Exploring a minibinder interface on ribonucleoside-diphosphate reductase

The surface this binder covers is a mostly hydrophobic stretch of helices, flanked by strands and loops and dotted with polar groups. It belongs to ribonucleoside-diphosphate reductase from Hyphomicrobiales, and the sequence used may be just one domain of the enzyme. Every structure and outcome here is a computer prediction, with no laboratory measurement behind it.

Target sequence: MSRERLPNCRPCETIDVVHGGIVYTAGIGRYDDGRIAEVFLNAAKSGTAVQAIAHDSAVLISFALQYGAPVEAMRAALARDADGAATGPVGALLDLLAEGDR

Starting binder, 93 residues: DEDEDEIIALINEFFKLIRILAKRIAKKKGGGKNADDVAELLEELEKNKDEDANEELIRAILKILDIDDDDDEDVAEVILKWFKKYMKFLNKQ

Predicted structure:
């Protein structure tokens, strides 16, 4: 059973996430049926470890989506602080995506 | 290192998500037992501070993932590269 591959060209939306004093811009690609198909993530700190890990995290999420992992499964796997908030920027992004998908 | 706390947060999230991806690949290739085996190996890898033993654990994980399909072969290579790239952050804590 292979992963579900993305179409060549599709609409993409952007979401800003702020965490740890850093602004991340996420790009969200969807299948024709509205399901989230891929995620891009950019931190405005070119050439840094933060940018590298953010980029790789988005690639990882996109692979997981292609293997059928729902956004909620990924969101639920991430840590929460004492107030119930995401401990990192990827968890914060996934919270926003899960809210929009219901 | 003004961003150190953010880097740590990103790395911790990254390794939790890599478990999801690896388990999904393992489940598609060999069902629930393979996914359980991968999850156990990933847990051991995260706890182990010995870099030499980590290489053998990574090879065991990739063997269970056994990505022979041309569509999946690049994913296994990327997972290996990510482990090599990021394990040192966990081992330094």
């Amino acid at each position: 059973m292979s992963r579900e591959r993305l179409p060549n060209c599709r609409p993409c939306e952007t979401i800003d996430v702020v965490h740890g004093g850093i602004v991340y811009t996420a790009g969200i690609g969807r299948y024709d049926d509205g399901r989230i198909a891929e995620v891009f993530l950019n931190a405005a700190k070119s050439g840094t470890a933060v940018q590298a890990i953010a980029h790789d995290s988005a690639v990882l999420i996109s692979f997981a989506l292609q293997y059928g992992a729902p956004v909620e499964a990924m969101r639920a796997a991430l840590a929460r602080d004492a107030d119930g908030a995401a401990t990192g920027p990827v968890g914060a992004l996934l919270d926003l995506l899960a809210e929009g998908d219901r | 290192d003004e961003d150190e706390d953010e880097i740590i947060a990103l790395i911790n999230e990254f390794f939790k998500l890599i478990r999801i991806l690896a388990k999904r690949i393992a489940k598609k290739k060999g069902g629930g037992k393979n996914a359980d085996d991968v999850a156990e190996l990933l847990e051991e890898l995260e706890k182990n501070k010995d870099e030499d033993a980590n290489e053998e654990l990574i090879r065991a994980i990739l063997k269970i993932l056994d990505i022979d399909d041309d569509d999946d072969e690049d994913v296994a290579e990327v997972i290996l590269k990510w482990f090599k790239k990021y394990m040192k952050f966990l081992n330094k804590q």

The binder meets the target mainly through its first and fourth helices. Each variant is built on the best design so far and compared with it, and substitutions are always in the binder.

What happens with valine in place of Ile20 and methionine in place of Ile25, first-helix residues resting on target Ala77 and Tyr67 respectively? Predicted binding is essentially unchanged, and the starting design stays. Val20 only grazes the target, while Met25 still meets Tyr67, suggesting some tolerance at these positions.

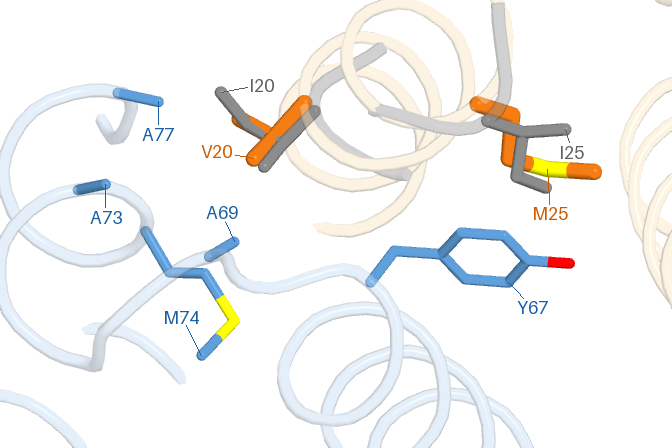
Valine in place of Ile20 and methionine in place of Ile25 near target Tyr67 and Ala77, with old side chains gray, new ones orange and target residues blue. These views use one predicted model apiece and draw its polar contacts as dashes; a bond that most other predictions lack is treated as absent in the text.

Loop residue Asp3 forms a salt bridge with target Lys45, while Asp36 in the second helix has no lasting contact. How does tyrosine in place of Asp3 fare, with lysine in place of Asp36? Predicted binding stays about level, so neither is kept. Tyr3 lies against target Ile22 and Val50, perhaps trading the charge pair for packing of similar worth.

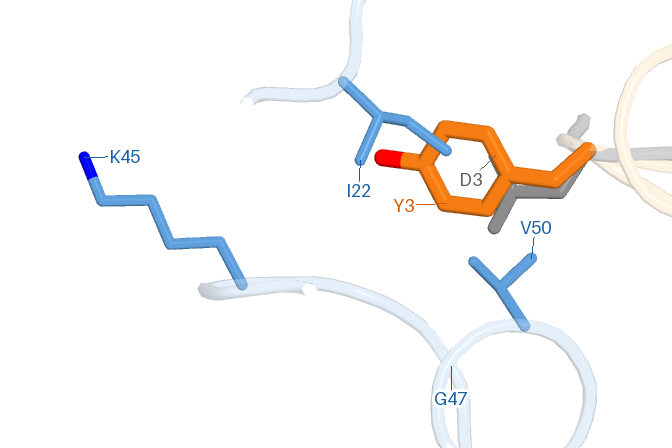
Tyrosine in place of Asp3, with target Ile22, Lys45 and Val50.

What if tyrosine in place of Asp3, the partner of target Lys45, comes with valine in place of Phe89, a fourth-helix residue without steady target contact? Predicted binding is improved, and this becomes the best design so far. Tyr3 covers target Ile22, Ser46 and Val50, and binder Trp82 gains a hydrogen bond to target Asp56. Val89 makes no steady contact either. Since tyrosine brought no gain in its earlier pairing, the credit belongs to the combination.

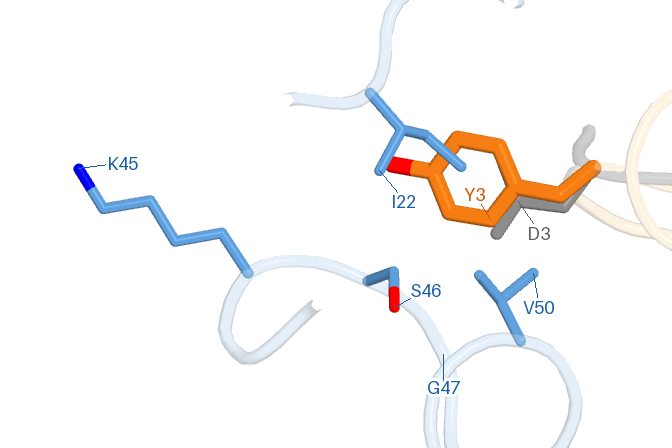
Tyrosine in place of Asp3, with target Ile22, Lys45, Ser46 and Val50.

Tyr3 now occupies that patch, and fourth-helix Tyr86 packs against target Ile53 and Asp56, hydrogen bonding to the latter. What does arginine in place of both tyrosines do? The variant is predicted to bind much more weakly and is dropped. Arg3 merely brushes the target, and Arg86 finds no stable partner despite the nearby aspartate. Flexible, charged chains seem poor replacements for these rings.

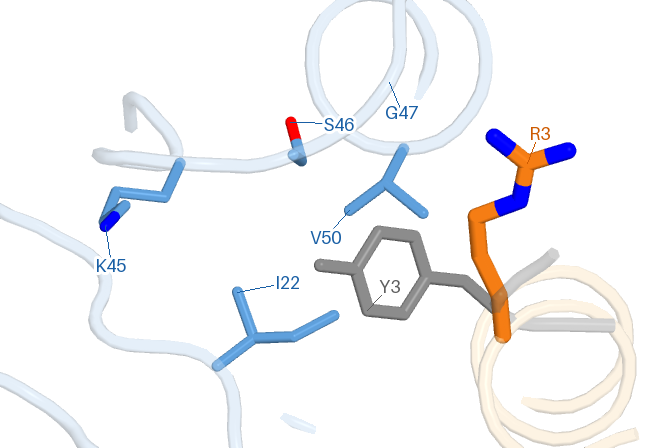
Arginine in place of Tyr3, with target Ile22, Lys45, Ser46 and Val50.

How about threonine in place of Ala9, which skims target Thr87 and Gly88, and isoleucine in place of Trp82, which spans target Asp56, Val59, Leu60 and Phe63? Predicted binding is greatly reduced. Thr9 remains peripheral, and Ile82 reaches only Asp56. Losing the broad indole ring and its hydrogen bond is the likelier cause.

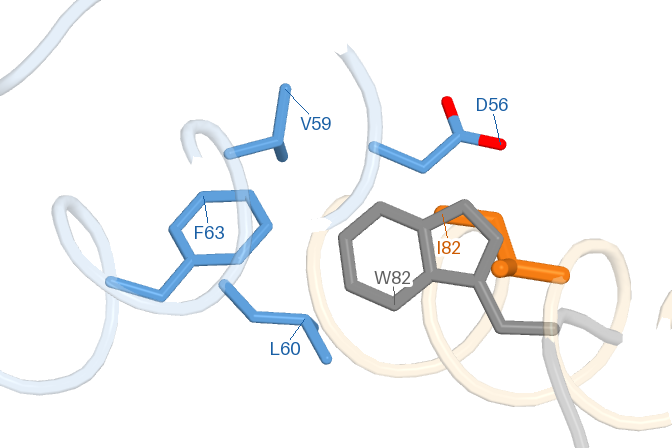
Isoleucine in place of Trp82, with target Asp56, Val59, Leu60 and Phe63.

In the first helix, Glu6 hydrogen bonds to target His19 and Tyr24, and Leu17 nestles among target Leu60, Ile61, Met74 and Leu78. What follows from leucine in place of Glu6 and arginine in place of Leu17? Predicted binding is sharply reduced. The variant cannot be placed reliably on the target, so its contacts are unknown. Removing a hydrogen bond acceptor while putting a charge into a greasy pocket is a plausible explanation.

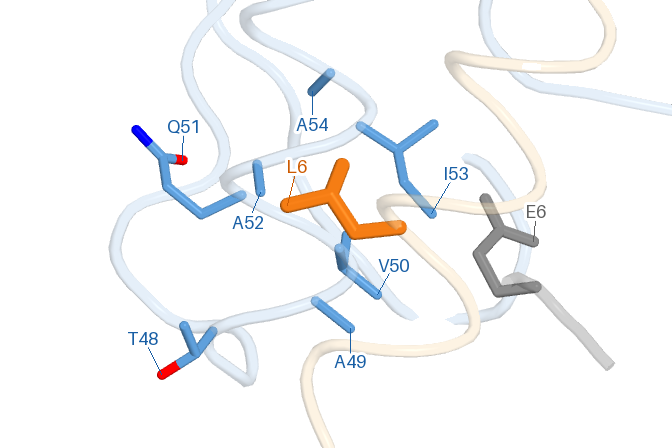
Leucine in place of Glu6, with the variant laid onto the earlier design's pose beside target Ala49, Val50 and Ile53.

Further along, Leu21 touches target Leu60, Phe63, Ala64 and Tyr67, while Arg24 hydrogen bonds to the backbone of target Gly68. What comes of arginine in place of Leu21 and isoleucine in place of Arg24? This variant is predicted to bind far more weakly. Arg21 retains only Phe63, and Ile24 settles against Phe63, Ala64 and Tyr67 without the backbone bond. The surface apparently prefers the original order, hydrophobic first and polar at the rim.

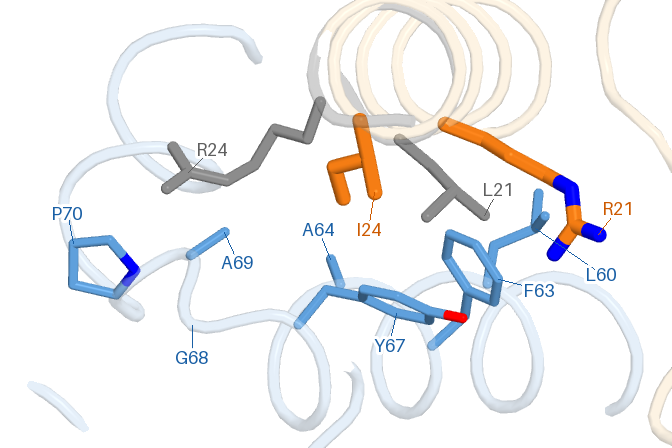
Arginine in place of Leu21 and isoleucine in place of Arg24, with target Leu60, Phe63, Ala64, Tyr67 and Gly68.

What about tyrosine in place of Ile18, which leans on target Leu60, and arginine in place of Trp82, which covers target Asp56 through Phe63? Predicted binding is reduced. Tyr18 hardly reaches Leu60. Arg82 forms a salt bridge with Asp56 but leaves Val59, Leu60 and Phe63, so the charge pair probably cannot repay the lost packing.

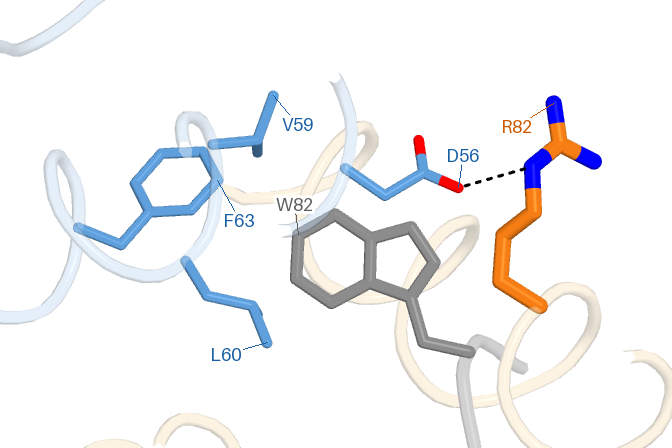
Arginine in place of Trp82, with target Asp56, Val59, Leu60 and Phe63.

Returning to the partner of target His19 and Tyr24 and to the pocket around target Met74, how do arginine in place of Glu6 and phenylalanine in place of Leu17 fare? The variant is predicted to bind more weakly. Phe17 keeps the pocket contacts and adds target Ser57 and Ala77, but Arg6 turns to target Thr87, and binder Glu13 loses its bond to the backbone of target Gly88. The missing hydrogen bonds may outweigh the fuller pocket.

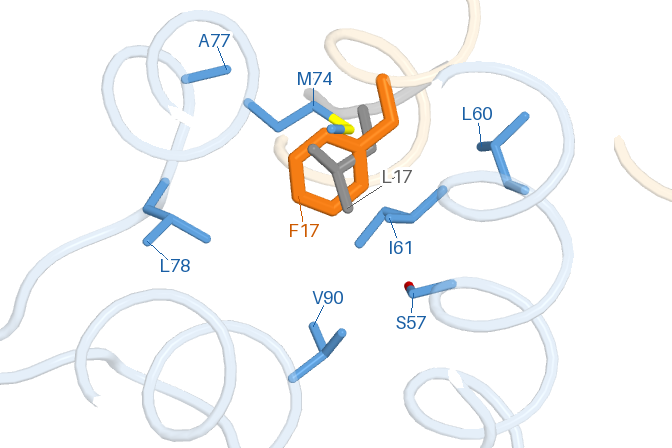
Phenylalanine in place of Leu17, with target Ser57, Leu60, Ile61, Met74, Ala77 and Leu78.

Leu10 lies on target Val50, Ile53 and Pro89, and Phe14 on target Asp56, Ser57 and Leu60. What is the effect of aspartate in place of Leu10 and arginine in place of Phe14? Predicted binding is strongly reduced. Both newcomers hydrogen bond to Ser57, and Arg14 also forms a salt bridge with Asp56. Burying charges means stripping away their water, a cost these new bonds likely fail to cover.

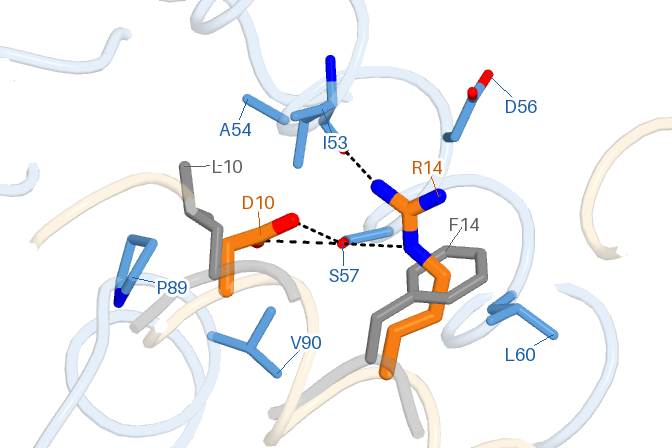
Aspartate in place of Leu10 and arginine in place of Phe14, with target Ile53, Asp56, Ser57, Leu60 and Pro89.

What happens when alanine in place of Lys16, which touches target Leu78, joins isoleucine in place of Trp82, the ring over target Val59, Leu60 and Phe63? A much weaker interaction is predicted. Ala16 scarcely meets the target, and Ile82 again touches only Asp56. The same loss with a different companion strengthens the case against isoleucine here.

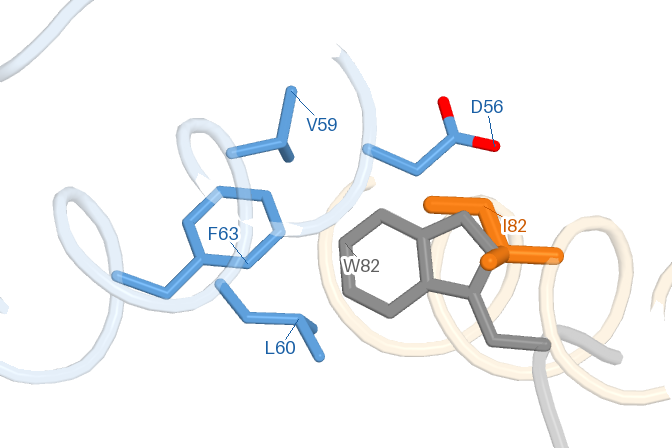
Isoleucine in place of Trp82, beside target Asp56, Val59, Leu60 and Phe63.

Arg24 bonds to the backbone of target Gly68, and fourth-helix Lys85 pairs with target Asp56. How do leucine in place of Arg24 and glutamate in place of Lys85 compare? Predicted binding is reduced. Leu24 packs against target Tyr67 and Ala69 but cannot supply the hydrogen bond, and Glu85 brings a negative charge close to Asp56. Either could account for the decline.

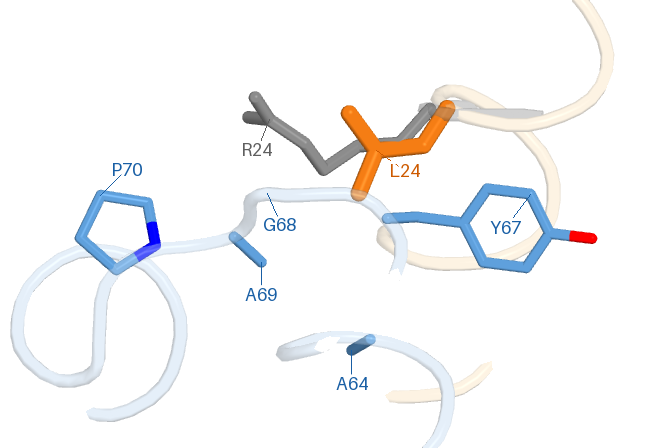
Leucine in place of Arg24, with target Tyr67, Gly68 and Ala69.

Ile18 and Leu21 both touch target Leu60, with Leu21 extending to target Phe63, Ala64 and Tyr67. What does valine in place of each do? The variant is predicted to bind more tightly and becomes the best design so far. The valines keep those contacts, while binder Ile20, Arg24 and Ile79 newly reach target Met74, Tyr67 and Leu60 respectively. Smaller hydrophobic side chains may let the helices settle closer, though neither is tested alone. The gain comes despite losing the salt bridge from binder Lys85.

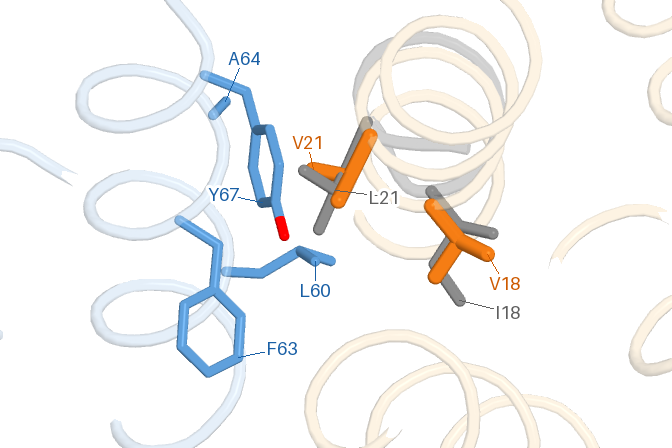
Valine in place of Ile18 and Leu21, with target Leu60, Phe63, Ala64 and Tyr67.

In the fourth helix, Val75 rests on target Phe63 and Tyr67, and Tyr86 on target Ile53 and Asp56. What results from isoleucine in place of Val75 and asparagine in place of Tyr86? Predicted binding is greatly reduced. Ile75 shifts to target Val59, Leu60 and Phe63, and Asn86 holds no steady contact. Asparagine can hydrogen bond, but it probably lacks tyrosine's reach and flat surface.

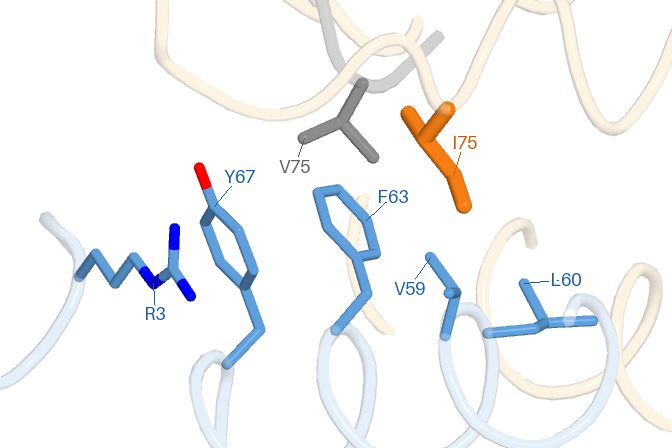
Isoleucine in place of Val75, with target Val59, Leu60, Phe63 and Tyr67.

What about glycine in place of Lys33, a second-helix residue with no regular target contact, and isoleucine in place of Trp82, now touching target Asp56, Val59 and Phe63? This pair is predicted to bind far more weakly. Gly33 adds no contact, and Ile82 keeps only Asp56. Glycine may loosen its helix, but the recurring pattern points to the missing tryptophan.

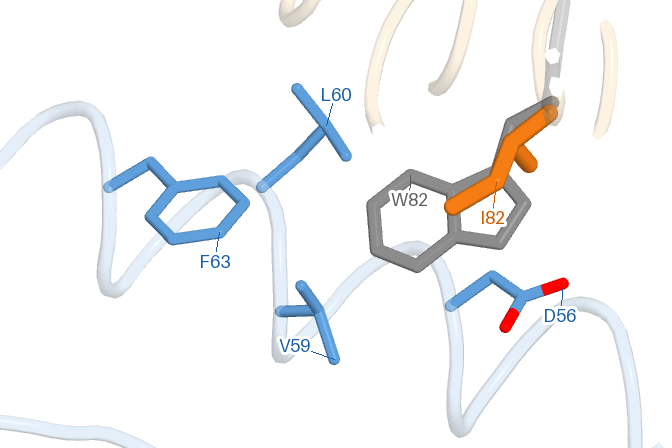
Isoleucine in place of Trp82, near target Asp56, Val59, Leu60 and Phe63.

Glu6 still hydrogen bonds to target His19 and Tyr24, and Tyr86 to target Asp56. How do threonine in place of Glu6 and isoleucine in place of Tyr86 perform? Predicted binding is sharply reduced. Thr6 touches target Ile22 and Val50 without making those bonds, and Ile86 has no dependable contact. Both seem too short for the original partners, though their separate costs are unknown.

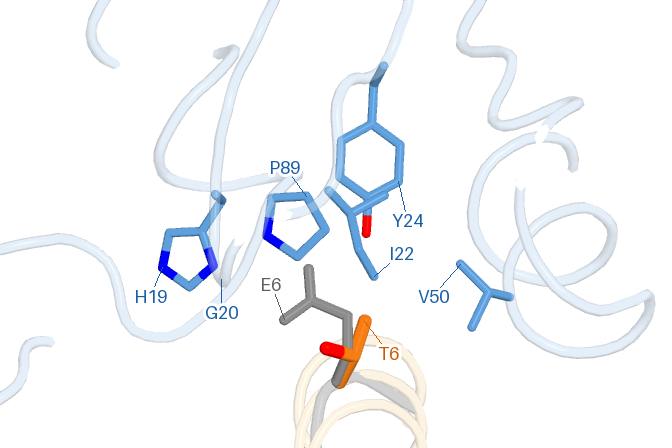
Threonine in place of Glu6, with target His19, Ile22, Tyr24 and Val50.

What if methionine in place of Ile25, which lies against target Tyr67, accompanies asparagine in place of Tyr86, the partner of target Ile53 and Asp56? The variant is predicted to bind much more weakly. Met25 keeps Tyr67, although binder Asp72 and Val75 stop packing there, and Asn86 just grazes Ile53. Methionine was tolerated in an earlier pairing, so suspicion falls mainly on losing Tyr86.

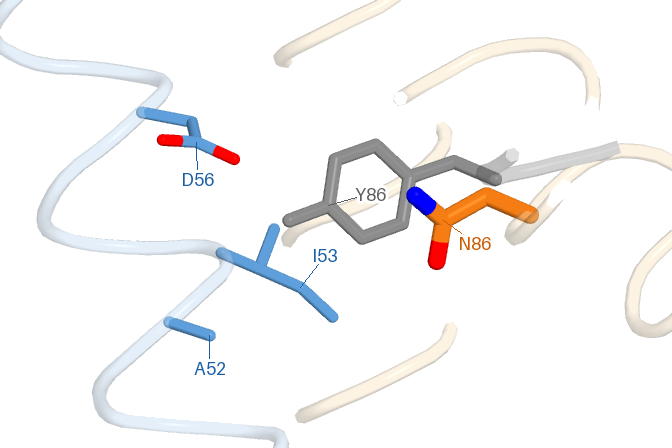
Asparagine in place of Tyr86, with target Ala52, Ile53 and Asp56.

Ile25 and fourth-helix Asp72 both touch target Tyr67, the aspartate also hydrogen bonding to it. What happens with leucine in place of Ile25 and tryptophan in place of Asp72? Predicted binding is heavily reduced. Both still contact Tyr67, but the hydrogen bond disappears, and binder Val21 loses target Phe63 and Tyr67. The bulky ring may disturb the fit at this end.

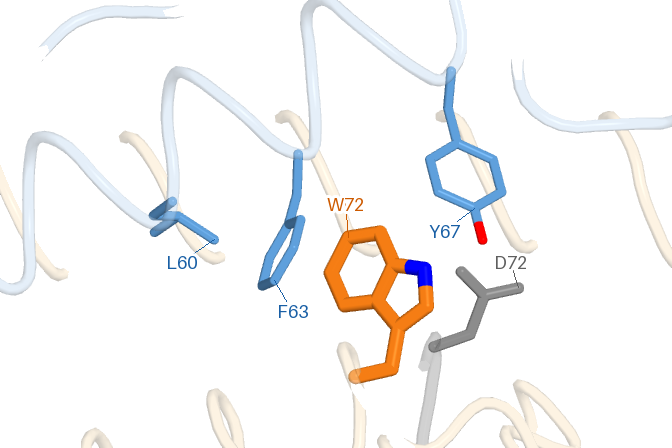
Tryptophan in place of Asp72, with the old binder laid onto the new pose beside target Leu60, Phe63 and Tyr67.

The best design overall carries tyrosine in place of Asp3 and valine in place of Ile18, Leu21 and Phe89. It is predicted to bind far more tightly than the starting design, with a confidently modelled interface.

Final binder: DEYEDEIIALINEFFKLVRIVAKRIAKKKGGGKNADDVAELLEELEKNKDEDANEELIRAILKILDIDDDDDEDVAEVILKWFKKYMKVLNKQ

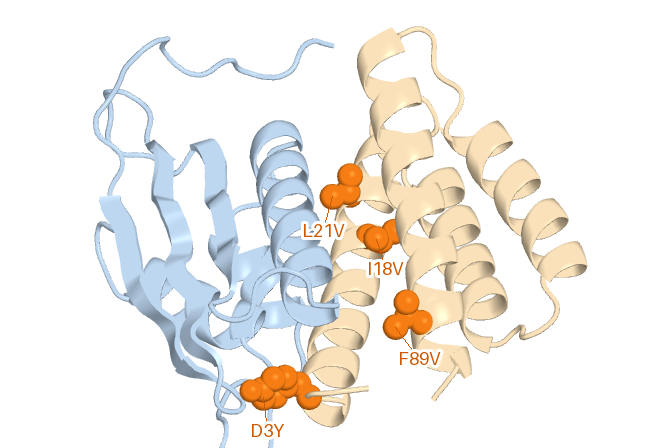
The whole final complex, with the target pale blue, the binder pale orange and side chains that differ from the start as orange spheres.

For this target, the predictions favor a hydrophobic face on the binder's first helix: Leu10, Phe14 and Leu17 over the target surface from Val50 to Met74, then compact valines at binder positions 18 and 21 against target Leu60. On the fourth helix they favor Trp82 and Tyr86, large rings that both pack and hydrogen bond to target Asp56. Tyrosine at binder position 3 is favored when paired with Val89.

Around that core, the predictions favor keeping polar side chains matched to their partners: binder Glu6 with target His19 and Tyr24, binder Arg24 with the target backbone at Gly68, and binder Asp72 with target Tyr67. Binder Glu13 also bonds to the target backbone at Gly88, Val90 and Gly91, though it is never varied. Because substitutions come in pairs, these preferences are inferences. They argue against charges on the hydrophobic face, even ones that form salt bridges, against replacing the rings at binder positions 82 and 86 with smaller or charged side chains, and against giving up the rim's hydrogen bonds for extra hydrophobic bulk.